# Minibinder substitutions against a Niabella chagasin domain protein

The target is the proteinase inhibitor I42 chagasin domain-containing protein from Niabella.

Target sequence: MEKKITLQIGETVQLQLESLGGAGYSWVIAQNDEQVTGVKLSGTEREPRKNEPVGGSSVTNVSVIGTGKGVSSIKLEQKRIWETDKEPLKTVVIEATVV

Starting binder sequence: GFKLTGVYYNKDDGYVILNLFRDGRLYNVFFDIKKDKYYVAFRELGSDVWKLVTSPSDISDKDVEYLKKLNKYYLDIFEKLQ

Computed backbone of the complex, before any changes:
């Protein structure tokens, strides 16, 4: 999957990806030009509580912040971190232009 | 102790995975059936960064052994249900 975004220095764009942590998959940053964009991945997981709904989709939040003018090709991969010789389950490419 | 929060088995995928929680950390213990190899990983609540356990400073050797034995227990159950 490929997305294109444009942002100003200091601006943040957020998006969500499906999490499969229970099956051992993690989202990792495979590529990013850190002089152009900062990328943060954060979970929405919290300890289940007795009266909270159980189930539904988990998400990984992606935060992209413009840090310098240019273009960064951000590559996110959903993989098991010990499977270095396997293709990722999913790949997301974000082409970020910072103006 | 560790609180077991999930068990994953997929015959085609070839993994037995336990999800556990303890003291603000999530743990996964994985057994790759084809490679006959265990992996243990952890992350903090609120973090999205999983780390493989590579030393006793991440988690004690005794805890790693316990997690592997627990995974083996479930592997044996799943194999008997074949």
């Amino acid at each position: 999957m490929e997305k294109k975004i444009t942002l100003q220095i200091g601006e943040t764009v957020q998006l969500q990806l499906e999490s499969l942590g229970g099956a051992g998959y993690s989202w990792v940053i495979a590529q990013n030009d850190e002089q152009v964009t900062g990328v943060k991945l954060s979970g929405t997981e919290r300890e289940p509580r007795k009266n909270e709904p159980v189930g539904g989709s988990s998400v990984t939040n992606v935060s992209v912040i413009g840090t310098g003018k240019g273009v960064s090709s951000i590559k996110l991969e959903q993989k098991r971190i010990w499977e270095t010789d396997k293709e990722p389950l999913k790949t997301v490419v974000i082409e970020a232009t910072v103006v | 102790g560790f609180k077991l929060t999930g068990v994953y088995y997929n015959k085609d995928d070839g993994y037995v995975i336990l999800n556990l929680f303890r003291d603000g950390r999530l743990y996964n213990v994985f057994f790759d059936i084809k490679k006959d190899k265990y992996y243990v990983a952890f992350r903090e609540l609120g973090s999205d960064v999983w780390k493989l356990v590579t030393s006793p400073s991440d988690i004690s050797d005794k805890d790693v052994e316990y997690l592997k034995k627990l995974n083996k227990y479930y592997l044996d159950i799943f194999e008997k249900l074949q």

Nothing here is measured: all structures and effects on binding are computed predictions.

## 1. Position 48

The mutant with D to G at position 48 is predicted to bind the target better, and it becomes the working design. In this binder loop, D48 rests against target S42, whereas G48 forms a backbone-to-backbone hydrogen bond with target L41. Binder V49 also comes to lie against that leucine. Glycine's flexibility may let the loop line up with the target strand.

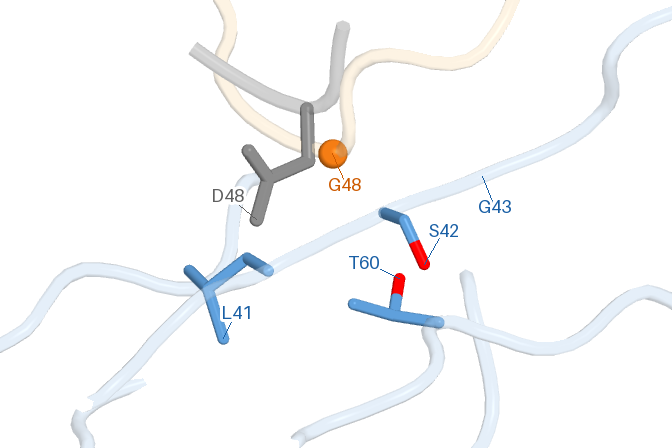
D to G at position 48 beside target L41, S42 and G43, with the old side chain in gray, the new residue in orange and target residues in blue. These views use one predicted model apiece and draw its polar contacts as dashes; the text counts only contacts that most of the models share.

## 2. Positions 46 and 50

Changing G to Q at position 46 and W to S at position 50 seems to hurt predicted binding, so neither loop substitution is kept. Binder G46 hydrogen bonds through its backbone to target G43 and T44, while Q46 holds no lasting contact. Binder W50 lies against target S26, which the small serine only grazes. The salt bridge from binder D13 to target R80 also disappears. Either substitution could be responsible.

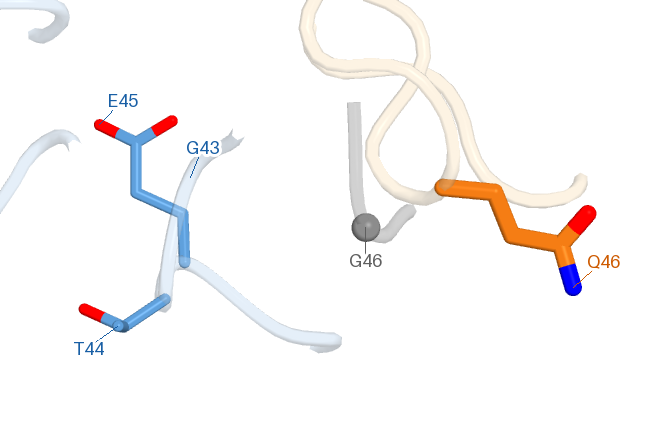
G to Q at position 46, with target G43, T44 and E45.

## 3. Positions 30 and 51

With F to L at position 30 and K to Q at position 51, the mutant is expected to bind much less strongly and is set aside. On binder strand 3, F30 contacts target G24 and W82, while L30 contacts target R80 and W82. Binder loop residue 51 only brushes target I81 in either form. Elsewhere, binder Y8 leaves target A23, the D13 salt bridge breaks, and binder Y15 loses its hydrogen bond to target W82. These scattered losses suggest a shift in how the binder's sheet sits.

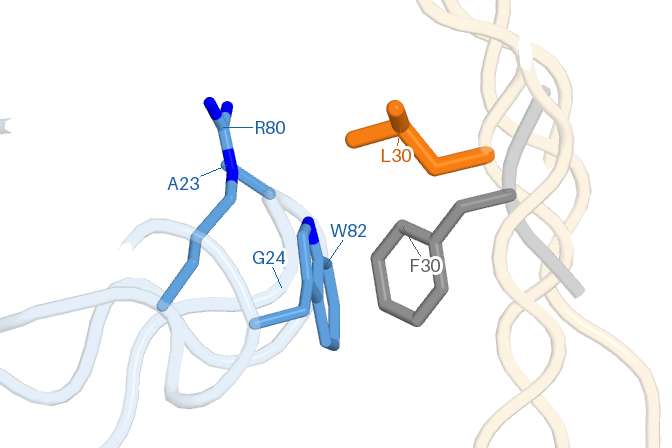
F to L at position 30, with target G24, R80 and W82.

## 4. Positions 45 and 49

Benchmarked against the working design, the mutant with L to G at position 45 and V to R at position 49 ranks lower for predicted binding and is dropped. Binder L45 leans on target E45 and R46, and glycine has no side chain to replace that packing. Further along the loop, R49 meets target S26 instead of L41. The backbone hydrogen bond from binder G48 to target L41 is lost too, so the loop may sit less snugly.

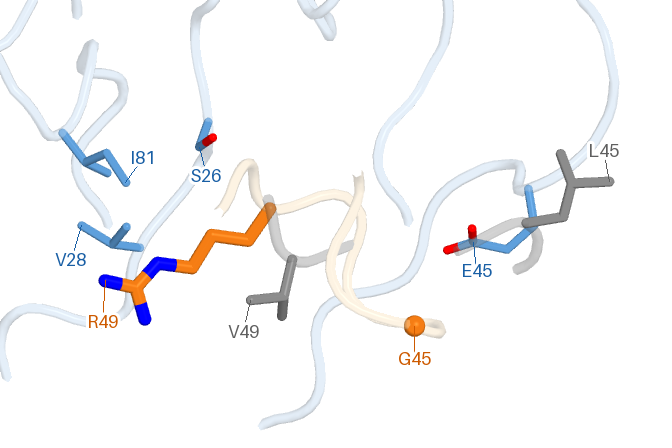
L to G at position 45 and V to R at position 49, with the old binder overlaid on the new pose near target S26, E45 and I81.

## 5. Positions 45 and 51

Relative to the working design, L to Y at position 45 and K to N at position 51 give a poorer predicted binder, and both are discarded. Binder Y45 still contacts target E45 and R46 and adds a hydrogen bond to the E45 backbone, while binder R43 gains a salt bridge to that glutamate. Binder N51 stays marginal to target I81. However, binder G46 loses its bond to target T44, and binder V49 leaves target L41. This mixed exchange does not clearly explain the decline.

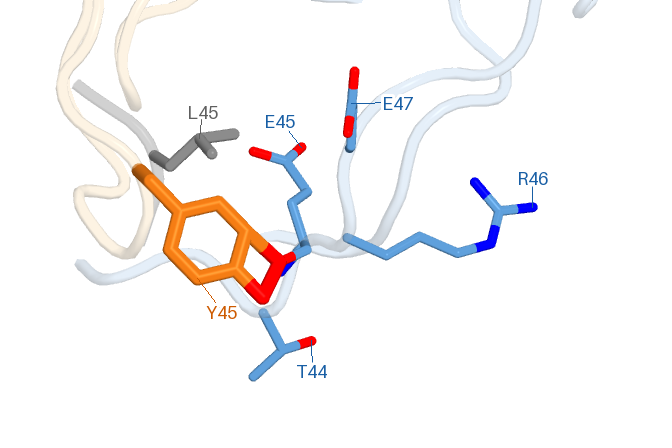
L to Y at position 45, with target T44, E45, R46 and E47.

## 6. Position 52

The mutant with L to F at position 52 is predicted to bind the target far worse, so leucine stays. Binder L52 reaches from a loop onto target I81 and W82. The larger, rigid ring may not fit this hydrophobic patch, but the mutant's modelled placement is too uncertain for its contacts to be read.

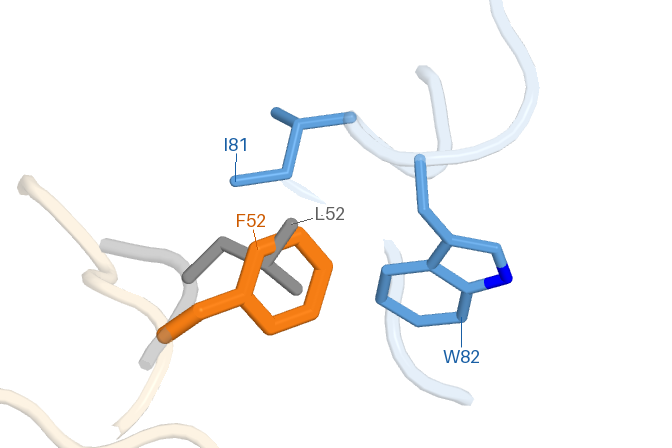
L to F at position 52, with target I81 and W82.

## 7. Positions 30 and 41

Changing F to P at position 30 and A to Q at position 41 seems to help predicted binding, and both enter the working design. Binder P30 keeps contact with target W82 but gives up G24. On binder strand 4, where A41 has no stable partner, Q41 hydrogen bonds to the target G24 backbone and lies against W82. Binder R43 gains a salt bridge with target E45, although some contacts lapse, including binder L26 with target P48. The smaller proline may make room for glutamine, but neither substitution is tested alone.

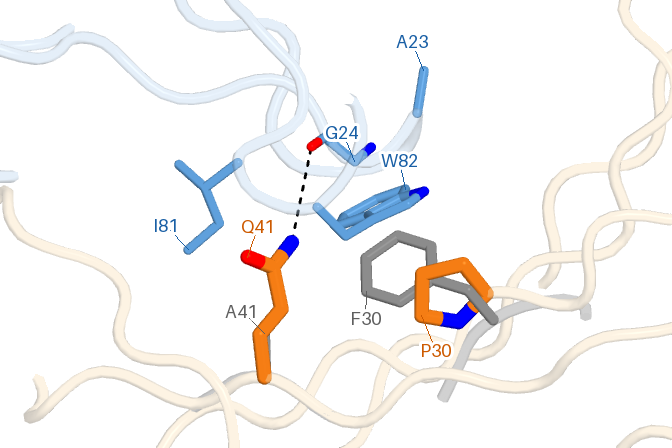
F to P at position 30 and A to Q at position 41, with target G24 and W82.

## 8. Positions 3 and 8

With K to W at position 3 and Y to N at position 8, the mutant is expected to bind about as strongly, and the working design is unchanged. Both sit on binder strand 1. W3 settles against target P48, R49 and K50, which K3 only skims. N8 gives up the tyrosine's packing with target A23 and just grazes target G22. The gain and loss may cancel, or both may matter little.

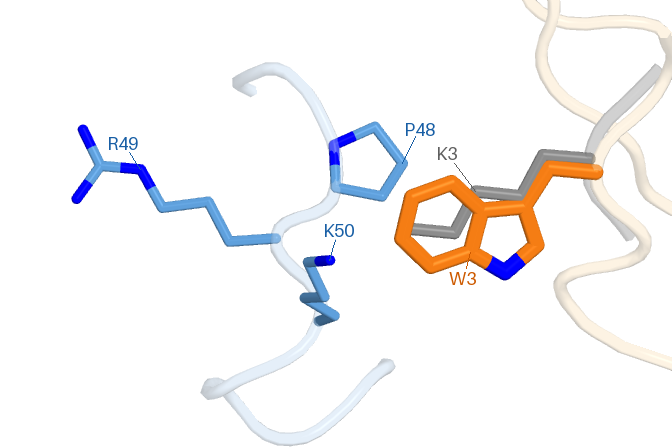
K to W at position 3, with target P48, R49 and K50.

## 9. Positions 45 and 51

Compared with the working design, the mutant with L to H at position 45 and K to G at position 51 ranks lower for computed binding and is not kept. Binder L45 spans target E45, R46 and E47, whereas H45 scarcely reaches E45. Binder F21 also loses target P48. Lost leucine packing is a plausible cause. Binder residue 51 hardly meets target I81 either way, but glycine there could loosen the loop.

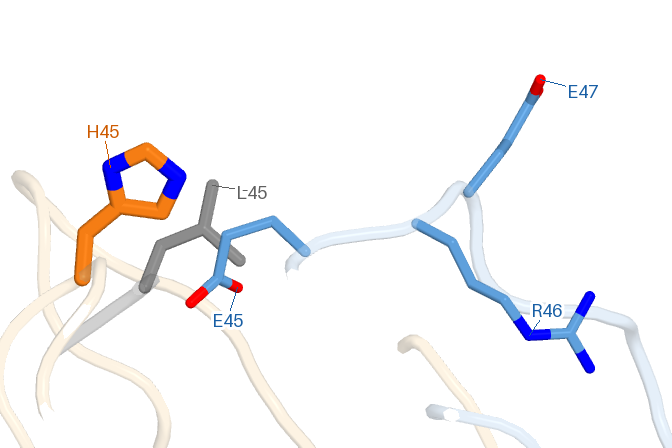
L to H at position 45, with target E45, R46 and E47.

## 10. Positions 3 and 13

Relative to the working design, K to V at position 3 and D to Y at position 13 make a poorer binder in the prediction, so both are dropped. Binder V3 loses only the lysine's glancing contact with target P48, R49 and K50. In a binder loop, D13 pairs with the positive charge of target R80, while neutral Y13 finds no steady partner. The missing salt bridge is the likelier cause, though it is not isolated.

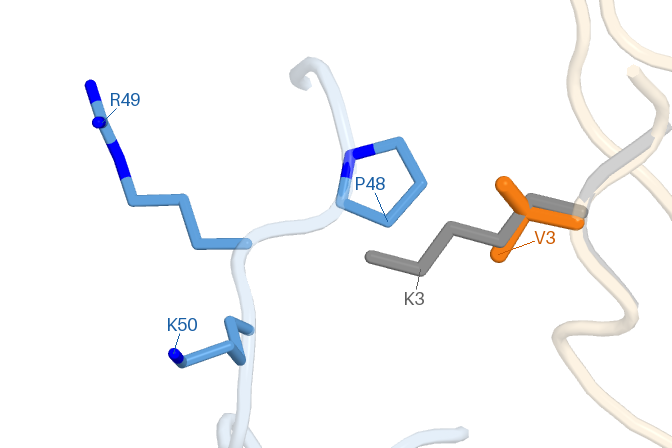
K to V at position 3, with target P48, R49 and K50.

## 11. Positions 21 and 52

The mutant with F to W at position 21 and L to E at position 52 is predicted to bind the target worse and is set aside. On binder strand 2, either ring at position 21 rests on target E47 and P48. Binder E52 keeps the leucine's contact with target I81 but loses W82. Placing a carboxylate against this hydrophobic patch is probably costly.

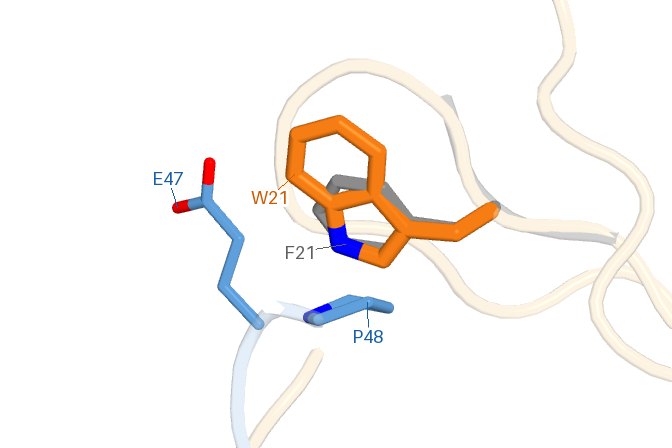
F to W at position 21, with target E47 and P48.

## 12. Positions 15 and 39

Changing Y to D at position 15 and Y to I at position 39 appears to hurt modelled binding, so both tyrosines stay. On binder strand 2, Y15 lies against target R80 and W82 and hydrogen bonds to W82 and E83. The short aspartate holds none of these contacts, and the nearby salt bridge from binder D13 also breaks. On binder strand 4, I39 still meets target W82 as Y39 does, which points toward position 15 as the larger loss.

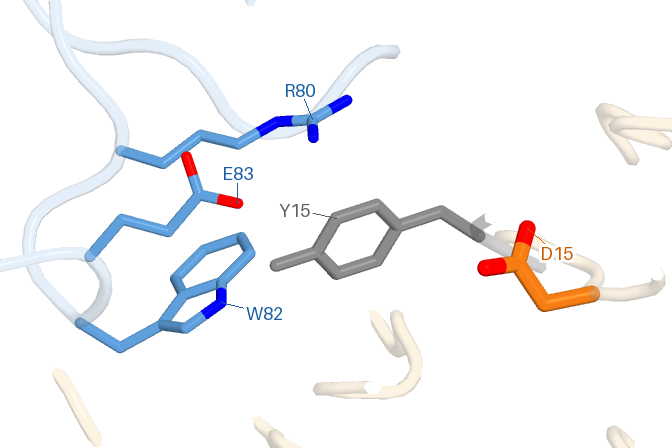
Y to D at position 15, with target R80, W82 and E83.

## 13. Positions 17 and 26

With I to M at position 17 and L to F at position 26, the mutant is expected to bind more strongly, and it becomes the working design. On binder strand 2, I17 contacts target A23, while the longer, flexible M17 also reaches G24 and W82. On binder strand 3, F26 keeps the leucine's contact with target E45 and adds P48. Binder K3 now engages target P48 and the R49 backbone, and binder T5 meets target V54. Broader packing plausibly outweighs the loss of some contact at binder Q41 and L45, though the credit cannot be divided between the substitutions.

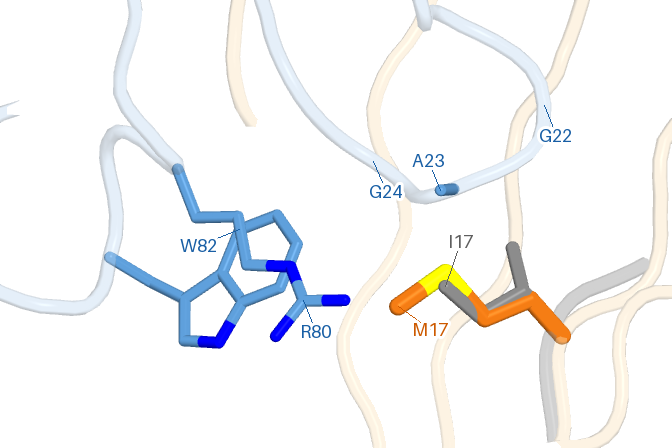
I to M at position 17, with target A23, G24 and W82.

## 14. Position 43

Benchmarked against the working design, R to F at position 43 ranks far lower for predicted binding, so arginine stays. On binder strand 4, R43 forms a salt bridge with target E45. Phenylalanine touches that glutamate but cannot balance its charge. Binder K3 also swaps target P48 and R49 for a salt bridge with E47, and binder T5 loses target V54. The arginine's charge pairing may help hold this target loop in place.

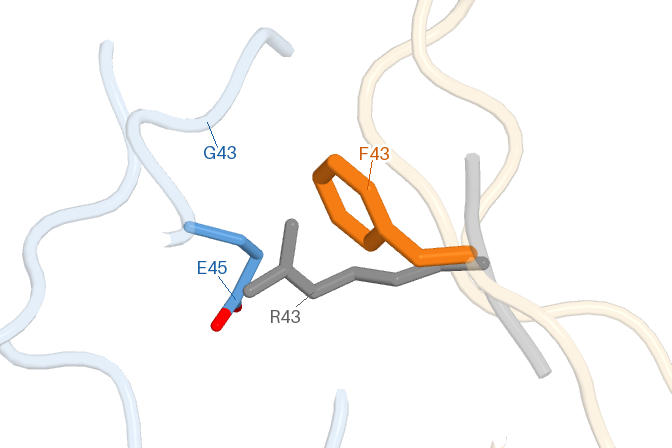
R to F at position 43, with target G43 and E45.

## 15. Position 21

Relative to the working design, F to W at position 21 alone gives a roughly equivalent predicted binder and is not adopted. Both rings cover target E47 and P48, although binder L45 loses contact with target E47. This tolerance suggests that the glutamate at binder position 52 drives the decline in mutant 11, though the backgrounds differ.

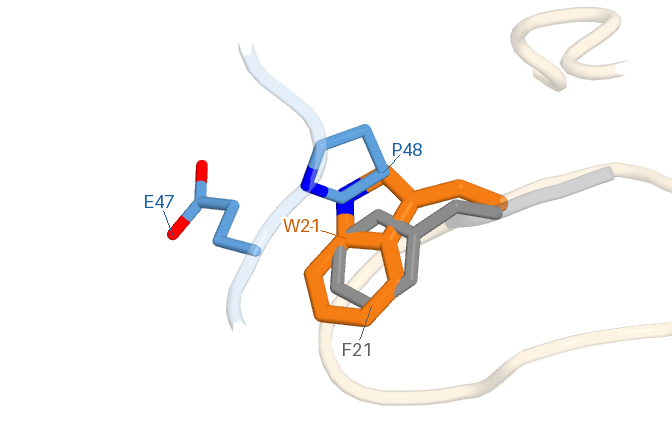
F to W at position 21, beside target E47 and P48.

## 16. Position 39

The mutant with Y to R at position 39 is predicted to bind the target about as well, and tyrosine is retained. Binder R39 lies against target W82 just as Y39 does, while binder L45 loses target E47. Tyrosine, isoleucine and arginine all reach the tryptophan, so this contact does not seem to require a ring.

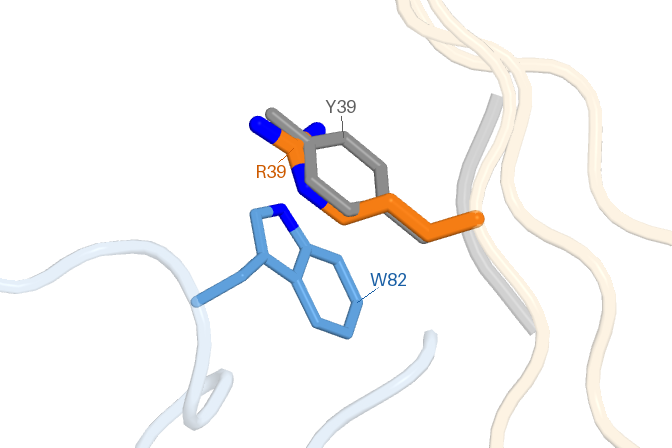
Y to R at position 39, with target W82.

## 17. Positions 28 and 47

Changing N to H at position 28 and S to V at position 47 seems to hurt predicted binding severely, and neither is kept. On binder strand 3, N28 hydrogen bonds to the target G21 backbone, whereas H28 rests on target W82. In the binder loop, S47 makes a backbone hydrogen bond with target G43, while V47 only skims that strand. Binder N19 also loses its bond to target G22. Losing backbone bonds in separate patches probably explains the drop, and either substitution may contribute.

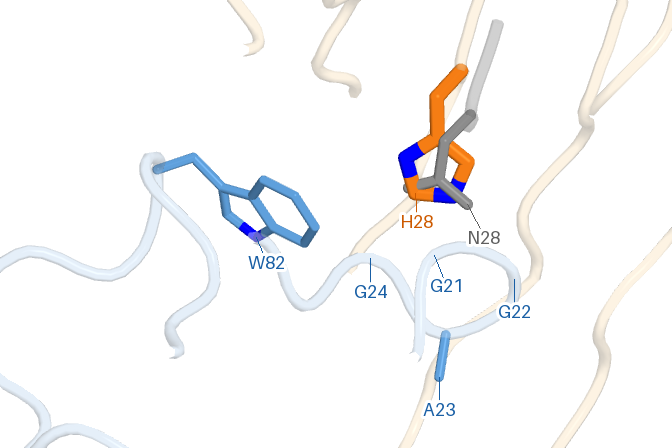
N to H at position 28, with target G21, G22 and W82.

## The final design and what the target favors

The best design overall is mutant 13, which ranks far above the start for predicted binding. It carries I to M at position 17, L to F at position 26, F to P at position 30, A to Q at position 41 and D to G at position 48.

Final binder sequence: GFKLTGVYYNKDDGYVMLNLFRDGRFYNVPFDIKKDKYYVQFRELGSGVWKLVTSPSDISDKDVEYLKKLNKYYLDIFEKLQ

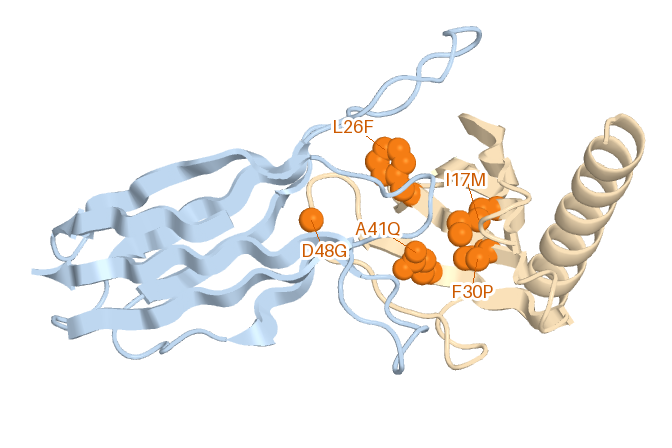
The final complex, with the target in pale blue, the binder in pale orange and side chains that differ from the start as orange spheres.

At the target's glycine-rich loop, G21 to G24, the predictions favor amide side chains that hydrogen bond to backbone, supplied by binder N19, N28 and Q41, with Y8 and M17 packing alongside. Around target W82 they favor binder Y15, which both packs and hydrogen bonds, leucine at position 52, and compact P30 in combination with Q41.

Along target E45 to P48, the predictions favor a positive charge at binder position 43, rings at positions 21 and 26, and leucine at 45. They also favor keeping acidic binder D13 opposite target R80, and small binder residues G46, S47 and G48 for backbone pairing with target L41 to G43. Binder position 21 tolerates tryptophan, and position 39 tolerates arginine.

The clearest substitutions to avoid are phenylalanine at binder positions 43 and 52, each strongly disfavored on its own. Paired mutants argue less directly against a charge at position 52, larger residues at 46 and 47, and replacing binder D13, Y15, N28, L45 or W50. Binder K51 makes little contact, but every mutant that changes it is predicted to bind worse, so it cannot be assumed free to vary.